# Designing a minibinder against a Prevotella LTXXQ motif family protein

Our target was an LTXXQ motif family protein from Prevotella, or possibly one domain of it.

Target sequence: MLFFLFIAALTISAHEPQEEQKFSPEKFDAELHLFIINEAKLSPQEAAKFFPVYREMQNKQRGLYDRQRKLVTMTPNDESSCMKAIKERDDIDLEMKRIQKTYHERFLDLLPASKVYAVLKAEDKFYRHVFRRFNRNKPQFNWPQMQQQQRRGQQGNQK

Starting minibinder sequence: LVLFGLDLSDEDKEIVDYFIDRFVRKVRRAAGSGSSFDFDDIFSVVAEIMSSINIDDGSFFQNLFQFLLSIYENLSEEEEEEE

Here is the predicted structure of the unmutated complex.
Amino acid sequence: MLFFLFIAALTISAHEPQEEQKFSPEKFDAELHLFIINEAKLSPQEAAKFFPVYREMQNKQRGLYDRQRKLVTMTPNDESSCMKAIKERDDIDLEMKRIQKTYHERFLDLLPASKVYAVLKAEDKFYRHVFRRFNRNKPQFNWPQMQQQQRRGQQGNQK
Amino acid sequence: LVLFGLDLSDEDKEIVDYFIDRFVRKVRRAAGSGSSFDFDDIFSVVAEIMSSINIDDGSFFQNLFQFLLSIYENLSEEEEEEE
């Protein structure tokens, strides 16, 4: 409760109030960055040095998510395309770890190790809090029932 | 369906495919009407998937969210490029 109220107050002070509740990558990044500042107790000077480098990391990671999307939409159906898909999957996994290692080392050049560690914990904590907020309001999932509805709708659509 | 860093059972893959297909259709309808997703809509789909396959890992949430966001942004960019 206090977490969301605190973040909402900080978010409101920076930009135009929402004309509507549209998704915005900028608003998402602002909430994440504010959460990190509070959890890792970054000073204004520390934040000013840290977030340009953190944003560089986010941009490189975004490129990997795009490669992952393209990989998932492939339909490999021969030996050559299957081999390329396997190698691309492994290359994406390795590159994500390489990006993380490279930027964690750069963070250590900017912040004490204890604060870098707190930043990493804050990232994971942020996504876990968001998941638990939205999970509490979910109806009970029943896959056998959902499959039955899908069959019925599929039959209706074919006519 | 292959997702970054995921090792899912066959049943769990079917469940994820169902929700991703539903999400893609919803994004296409919104793009066609000129509306956009609420910030909560993408998080809600991620949480719904994770709850349905009984996973509560933060890095899994982040990966799935970024994957769905990439889908959303790519569909929006296709509409702009067709100008």

Every structure and outcome you will meet here was computed, with predicted complexes judged at their interface, and none was measured.

## 1. G58Q

We began with G58Q, and the binder was predicted to bind the target about as before. The binder's G58, in helix 3, had only grazed the target's D124, Y127 and R128. Glutamine adds a polar side chain where there was none, but the model could not place this variant with confidence, so we cannot say what it touched. The starting design remained the running best.

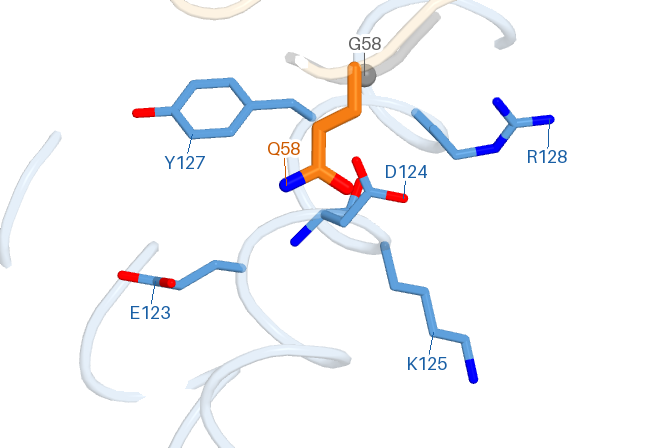
G58Q laid onto the earlier pose near the target's D124, Y127 and R128, with the old side chain in gray, the new one in orange and target residues in blue. The close-ups each come from a single predicted structure, whose polar contacts are dashed; a bond that most other predictions lack is treated as absent in the text.

## 2. S44E

S44E seemed to leave predicted affinity intact. In helix 2, the binder's serine had made a backbone hydrogen bond with the target's K138. You might expect a glutamate to pair with that lysine, but it merely brushed K138 and F134. Apparently the original bond was dispensable, and we kept the starting design.

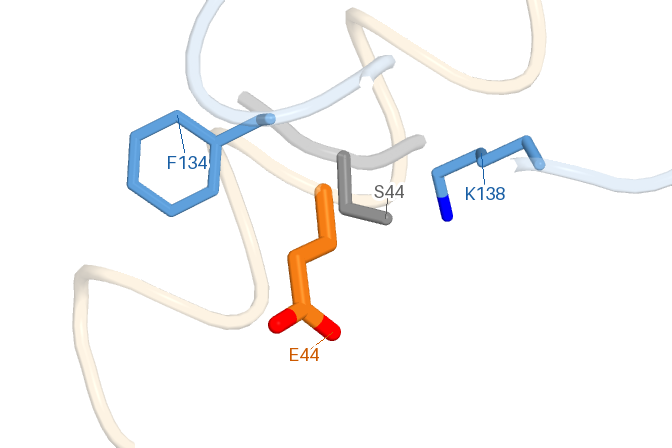
S44E beside the target's F134 and K138.

## 3. L1M

Consider L1M. Relative to the running best, computed affinity was neither raised nor lowered. Leucine at the tip of the binder's opening loop had rested against the target's V72, and methionine, similarly hydrophobic, did the same. The binder's F4 lost touch with the target's M96, at no evident net cost. This mutation was not carried forward.

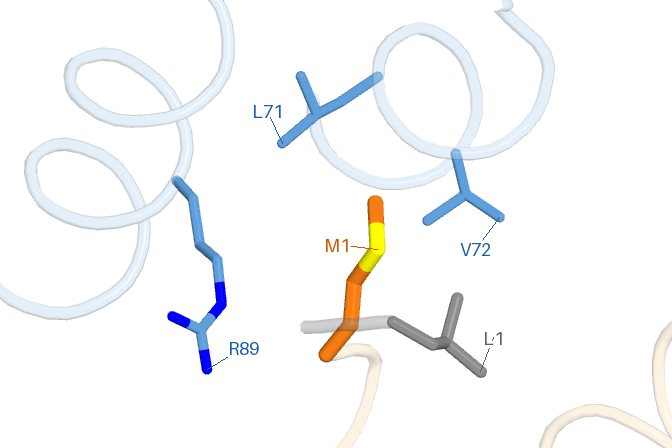
L1M near the target's L71, V72 and R89, with the old binder laid onto the new pose.

## 4. R22L

With R22L, the binder was expected to bind much as it had. Neither arginine nor leucine at this helix 1 position made a lasting contact with the target, which probably explains why removing a charge mattered so little. The running best stood.

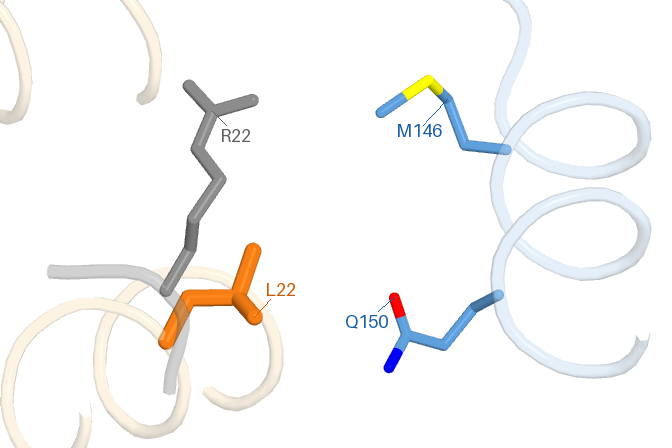
R22L with the target's M146 and Q150.

## 5. F39E, S44K, F65V and N74T

Together, F39E, S44K, F65V and N74T appeared to diminish predicted affinity. The binder's F39, in helix 2, and F65, in helix 3, had both packed against the target's F23 and F28. Its S44 had hydrogen bonded with the target's K138, and its N74, in helix 3, with R69.

The variant had no reliable pose, so its contacts are unknown. Replacing one aromatic ring with a charge and another with a small valine plausibly disrupted the hydrophobic cluster, though we cannot single out any mutation. All four were set aside.

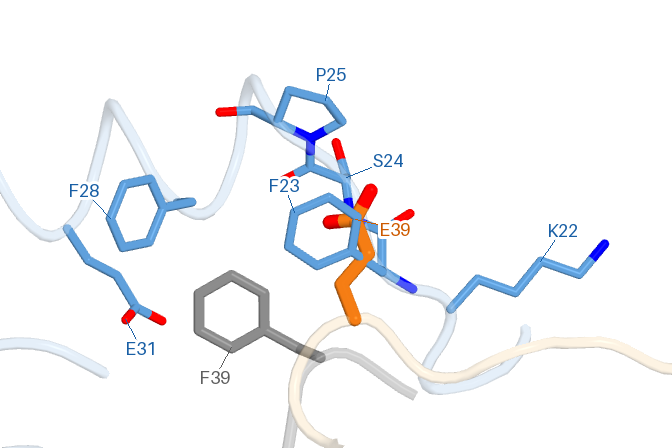
F39E laid onto the earlier pose near the target's F23, S24, P25 and F28.

## 6. L3P

Take L3P next. Against the running best, modelled affinity was essentially level. Leucine in the binder's opening loop had hardly reached the target's Q68, and proline was no different. Elsewhere, the binder's S70 gained packing against the target's R69, while its V2 lost packing against R89. The loop seemed to tolerate a stiffer backbone here without profiting from it, and L3 stayed.

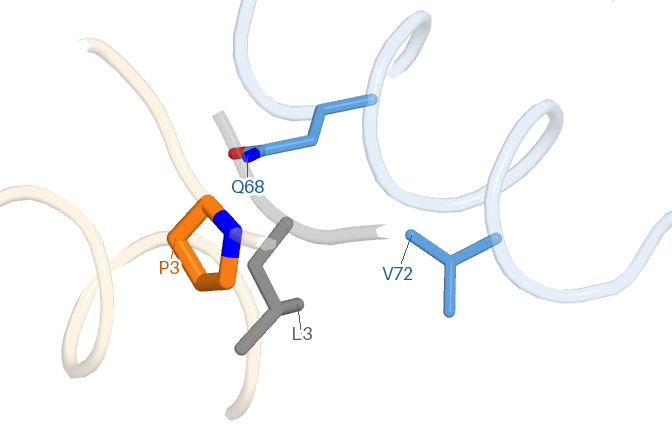
L3P near the target's Q68 and V72.

## 7. V2W

After V2W, the binder was predicted to engage the target about as readily as before. Valine, in the same loop, had leaned on the target's R89. The much larger tryptophan spread across Q68, L71, R89, I92 and D93. Notice that touching more of the target did not make a better design. Perhaps covering polar groups offset the added packing, but the contacts do not settle it. We stayed with the starting design.

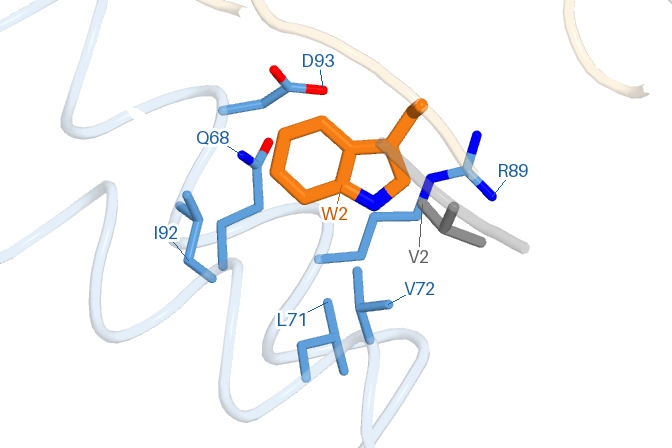
V2W among the target's Q68, L71, R89, I92 and D93.

## 8. Q66R

Q66R seemed to enhance predicted affinity. Glutamine in the binder's helix 3 had packed against the target's Y65. Arginine kept that contact, lay against F28, formed a salt bridge with D29 and hydrogen bonded to Y127. Elsewhere, the binder's D56 paired with the target's R128, and its S70 packed against Y65.

Why might arginine suit this spot? Its long stem can lie along aromatic rings while its charged tip reaches an acid beyond them, and this patch offered both. The Q66R design became the running best.

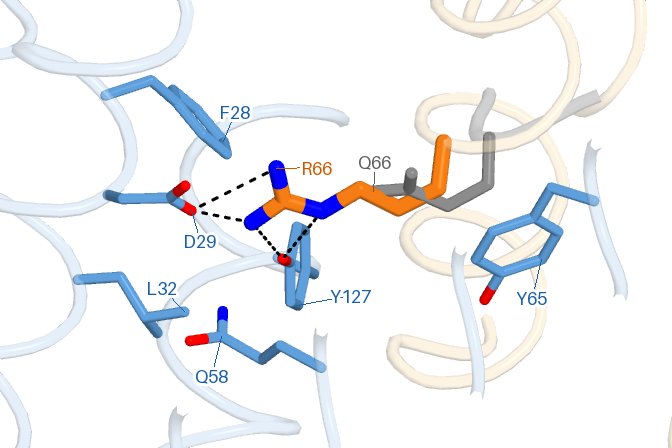
Q66R with the target's F28, D29, Y65 and Y127.

## 9. Q62D

Now consider Q62D. Relative to the new running best, computed affinity was sharply lowered. The binder's Q62, in helix 3, had packed against the target's Y127, and with aspartate there was no trustworthy pose to inspect. Aspartate is shorter and charged, so it may have given up that packing while bringing a negative charge near the target's E123. We kept Q62.

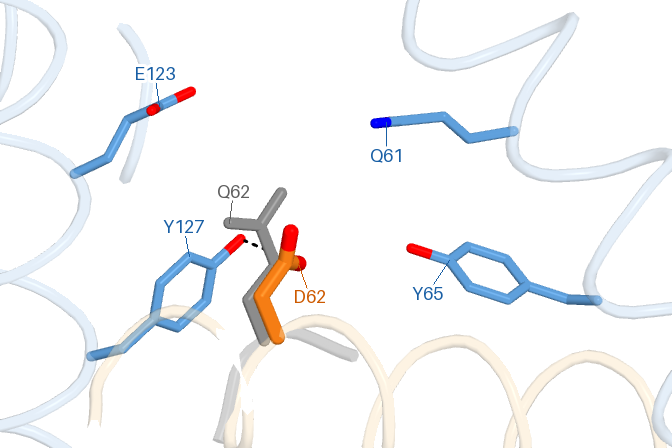
Q62D near the target's Q61, Y65, E123 and Y127.

## 10. D57P

With D57P, the binder was predicted to bind less readily. The binder's D57, in the loop before helix 3, sat close to the target's D124, so removing it could have relieved a repulsion. But proline also restricts the backbone and removes an amide hydrogen, which may have disturbed the turn into the helix. The model gave no dependable pose to check this against, and D57 was retained.

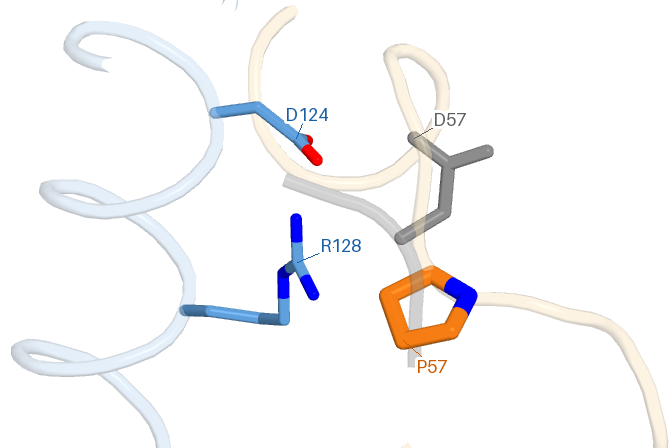
D57P near the target's D124 and R128.

## 11. L69F

L69F appeared to raise modelled affinity. Both leucine and phenylalanine, in the binder's helix 3, packed against the target's P25, and an aromatic face is often a good partner for a proline ring.

There were changes farther away too. The binder's F43, V46 and F65 all gained packing against the target's F131, and its K13 no longer sat near the like-charged R89. Its F43 lost contact with the target's V130, and its D56 lost a backbone hydrogen bond with R128. The benefit may therefore have come partly from reseating the helices around F131. L69F joined Q66R in the running best.

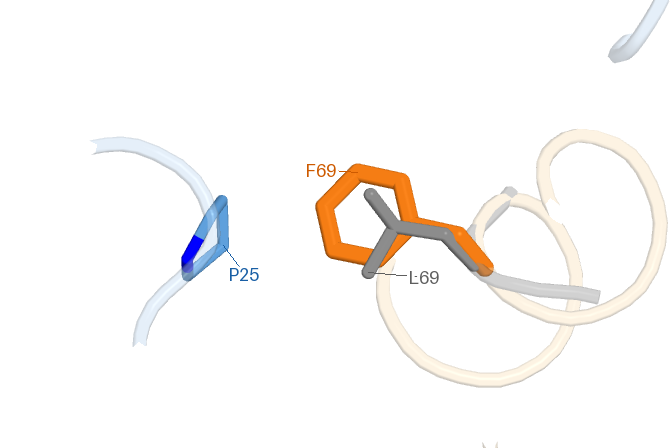
L69F against the target's P25.

## 12. E11K

Turn to E11K. Compared with the running best, predicted affinity fell steeply. Glutamate in the binder's helix 1 had packed against the target's W143, whereas lysine scarcely touched it. The binder's F43, V46 and F65 also lost their packing against the target's F131, although F43 and F61 picked up V130 and D56 picked up F131.

The charge reversal seemed to unsettle the interface well beyond its own site, for reasons the contacts leave unclear. E11 stayed.

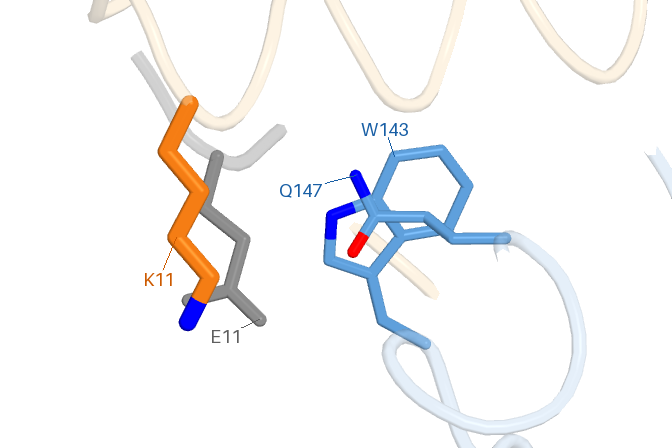
E11K near the target's W143 and Q147.

## 13. V2R, A31L, N63H and N74T

Carrying V2R, A31L, N63H and N74T, the binder was predicted to bind the target more readily. In the opening loop, V2 had by then only skimmed the target's R89. Arginine packed against R89 despite their like charges, formed a salt bridge with D93 and made a backbone hydrogen bond with Q68. The binder's G5 also gained a backbone hydrogen bond with D93.

In helix 3, H63 preserved the asparagine's hydrogen bond to the target's Y65 and added packing against Y65 and M96. T74 packed against the target's R69, as N74 had, and also hydrogen bonded to it. Position 31, in helix 1, made no steady target contact as either alanine or leucine.

The salt bridge and the histidine's packing are plausible contributors, but no mutation was tested alone, and N74T had also been part of the less favorable design 5. All four entered the running best.

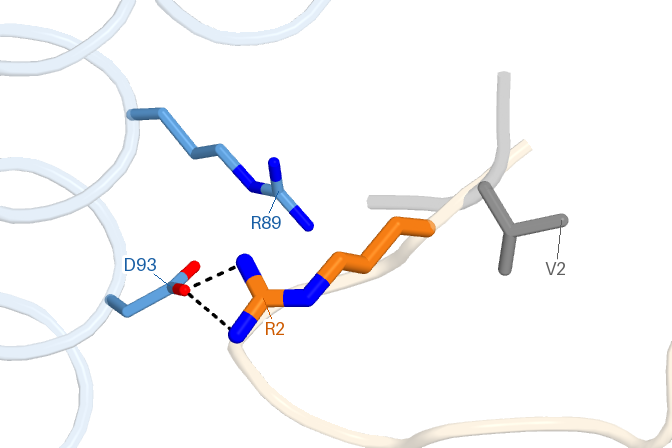
V2R with the target's R89 and D93.

## 14. F43L

F43L seemed to strengthen predicted binding. This residue in the binder's helix 2 sat among the target's F23, F28, F131 and F134, and leucine kept all of those partners. Around it, the binder's F39 gained packing against the target's F28, its D40 hydrogen bonded to the backbone of F23, and its D41 formed a salt bridge with R136. The binder's R66 lost its contact with F28.

One reading is that a smaller hydrophobic side chain still filled the pocket while letting its neighbors settle closer. F43L was carried forward into the running best.

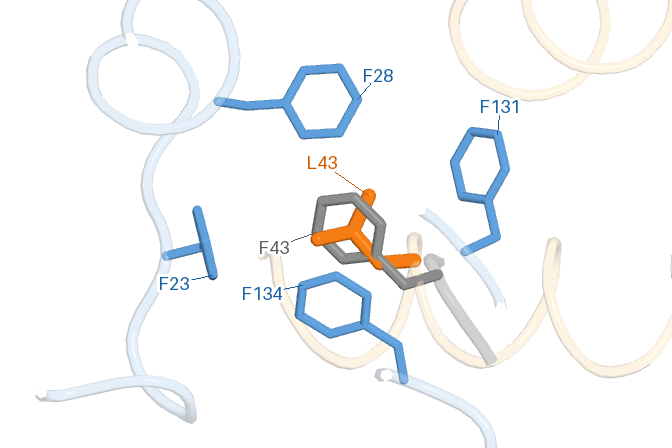
F43L among the target's F23, F28, F131 and F134.

## 15. G58L

Consider G58L. Relative to the running best, expected affinity was lowered. By this stage, the glycine in the binder's helix 3 made a backbone hydrogen bond with the target's D124. Leucine instead packed against Y127, R128 and F131, and the pose shifted.

The binder's L1, R2 and K13 gained contacts around the target's V72 and D93, but its F4 came away from L64 and I92, and its E14 from W143. Making room for leucine may have cost more than it returned. Glutamine had been roughly neutral here in the starting design, so size alone may not be the explanation. We kept G58.

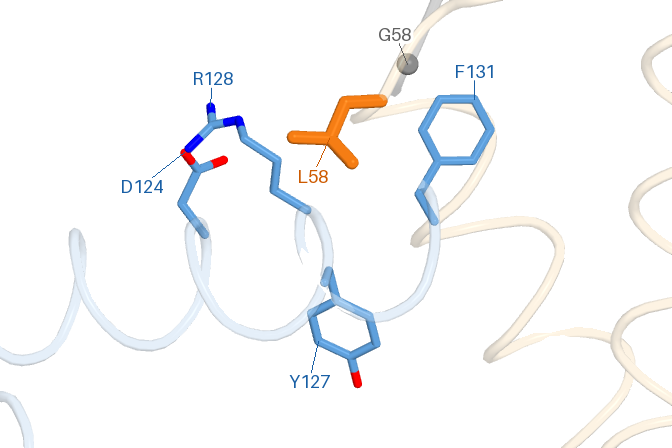
G58L near the target's D124, Y127, R128 and F131, with the old binder laid onto the new pose.

## 16. E11A, E14W, S44A and V46R

With E11A, E14W, S44A and V46R, the binder was predicted to bind far less readily. In helix 1, the binder's E11 and E14 had both packed against the target's W143. A11 made no steady contact, and W14 lay against F141 and M146 instead.

In helix 2, the binder's S44 had hydrogen bonded to the backbone of the target's F134 and packed against R136, and alanine kept neither contact. V46 had packed against the target's F131, whereas R46 hydrogen bonded to Q68.

The binder adopted a different pose. Losing its hold on W143 while putting a charge into a hydrophobic position could explain that, though the effects cannot be separated. None of these mutations was kept.

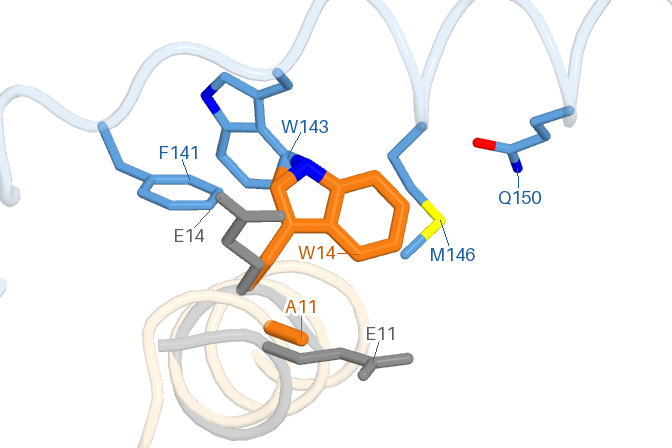
E14W and E11A near the target's F141, W143 and M146, with the old binder laid onto the new pose.

## 17. A47V

A47V appeared to diminish computed affinity greatly. Alanine in the binder's helix 2 had fitted against the target's F131 and N135, and valine touched F134 as well. But the binder's L43 lost F131, its D40 lost the hydrogen bond to the backbone of F23, and its D41 lost the salt bridge with R136.

New packing by the binder's D56 and F61 around the target's Y127, V130 and F131 did not compensate. The branched valine probably acted as a wedge where there was little room to spare. A47 stayed.

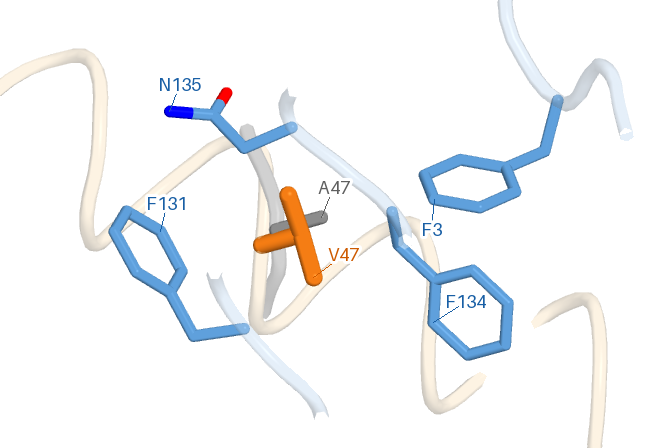
A47V against the target's F131, F134 and N135.

## 18. S44R

Take S44R. Against the running best, predicted affinity was about unchanged. Serine in the binder's helix 2 had hydrogen bonded to the backbone of the target's F134 and packed against R136. Arginine packed against both but brought its positive charge close to R136, and the binder's D41 lost its salt bridge to that residue. The gains and losses may have cancelled, and the running best kept S44.

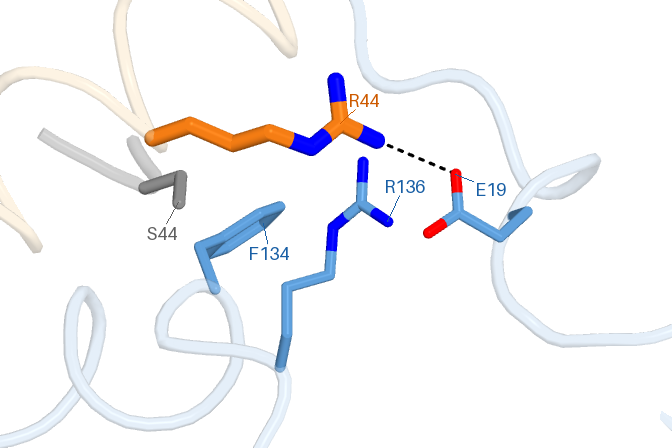
S44R near the target's F134 and R136.

## What this target wants from a binder

The best overall was design 14, carrying V2R, A31L, F43L, N63H, Q66R, L69F and N74T. Its predicted binding was far better than that of the starting design, and its interface was modelled with confidence.

Final sequence: LRLFGLDLSDEDKEIVDYFIDRFVRKVRRALGSGSSFDFDDILSVVAEIMSSINIDDGSFFQHLFRFLFSIYETLSEEEEEEE

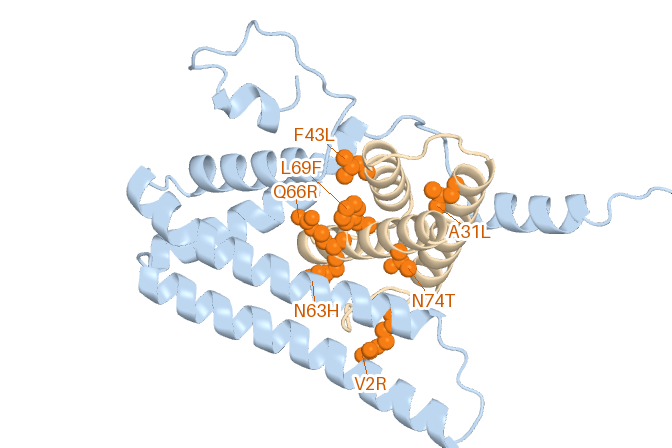
The whole final complex, with the target in pale blue, the binder in pale orange and side chains that differ from the start as orange spheres.

So what did the predictions favor? At the center, they favored a closely fitted hydrophobic surface against the target's F23, P25, F28, F131 and F134. The binder supplied it with F39, L43, V46, A47, M50, F61, F65 and F69. Size needed tuning at each site: leucine beat phenylalanine at 43, phenylalanine beat leucine at 69, and alanine far outdid valine at 47.

Around that core, they favored polar side chains with matching partners. The clearest case was the binder's R66, reaching the target's D29 and Y127. Its D40 met the backbone of F23, its D41 paired with R136, and its Q62 lay against Y127. The binder's R2 at D93, H63 at Y65 and T74 at R69 also belonged to the best design, though they earned their place only as a group with L31.

Farther out, the favored design tucked its F4 against the target's L64, Y65, I92 and M96, and covered the target's F141 and W143 with E11, E14, I15, Y18 and F19 from helix 1. Binder positions 1, 3, 22 and 44 tolerated the single mutations tried.

The predictions argued most strongly against lysine at binder position 11, valine at 47 and aspartate at 62, and also against proline at 57 and leucine at 58. Combinations that put a charge at hydrophobic position 39 or 46 fared poorly too. Above all, they favored new contacts that left the rest of the interface well seated, since a side chain could touch more of the target and still give a design predicted to bind less well.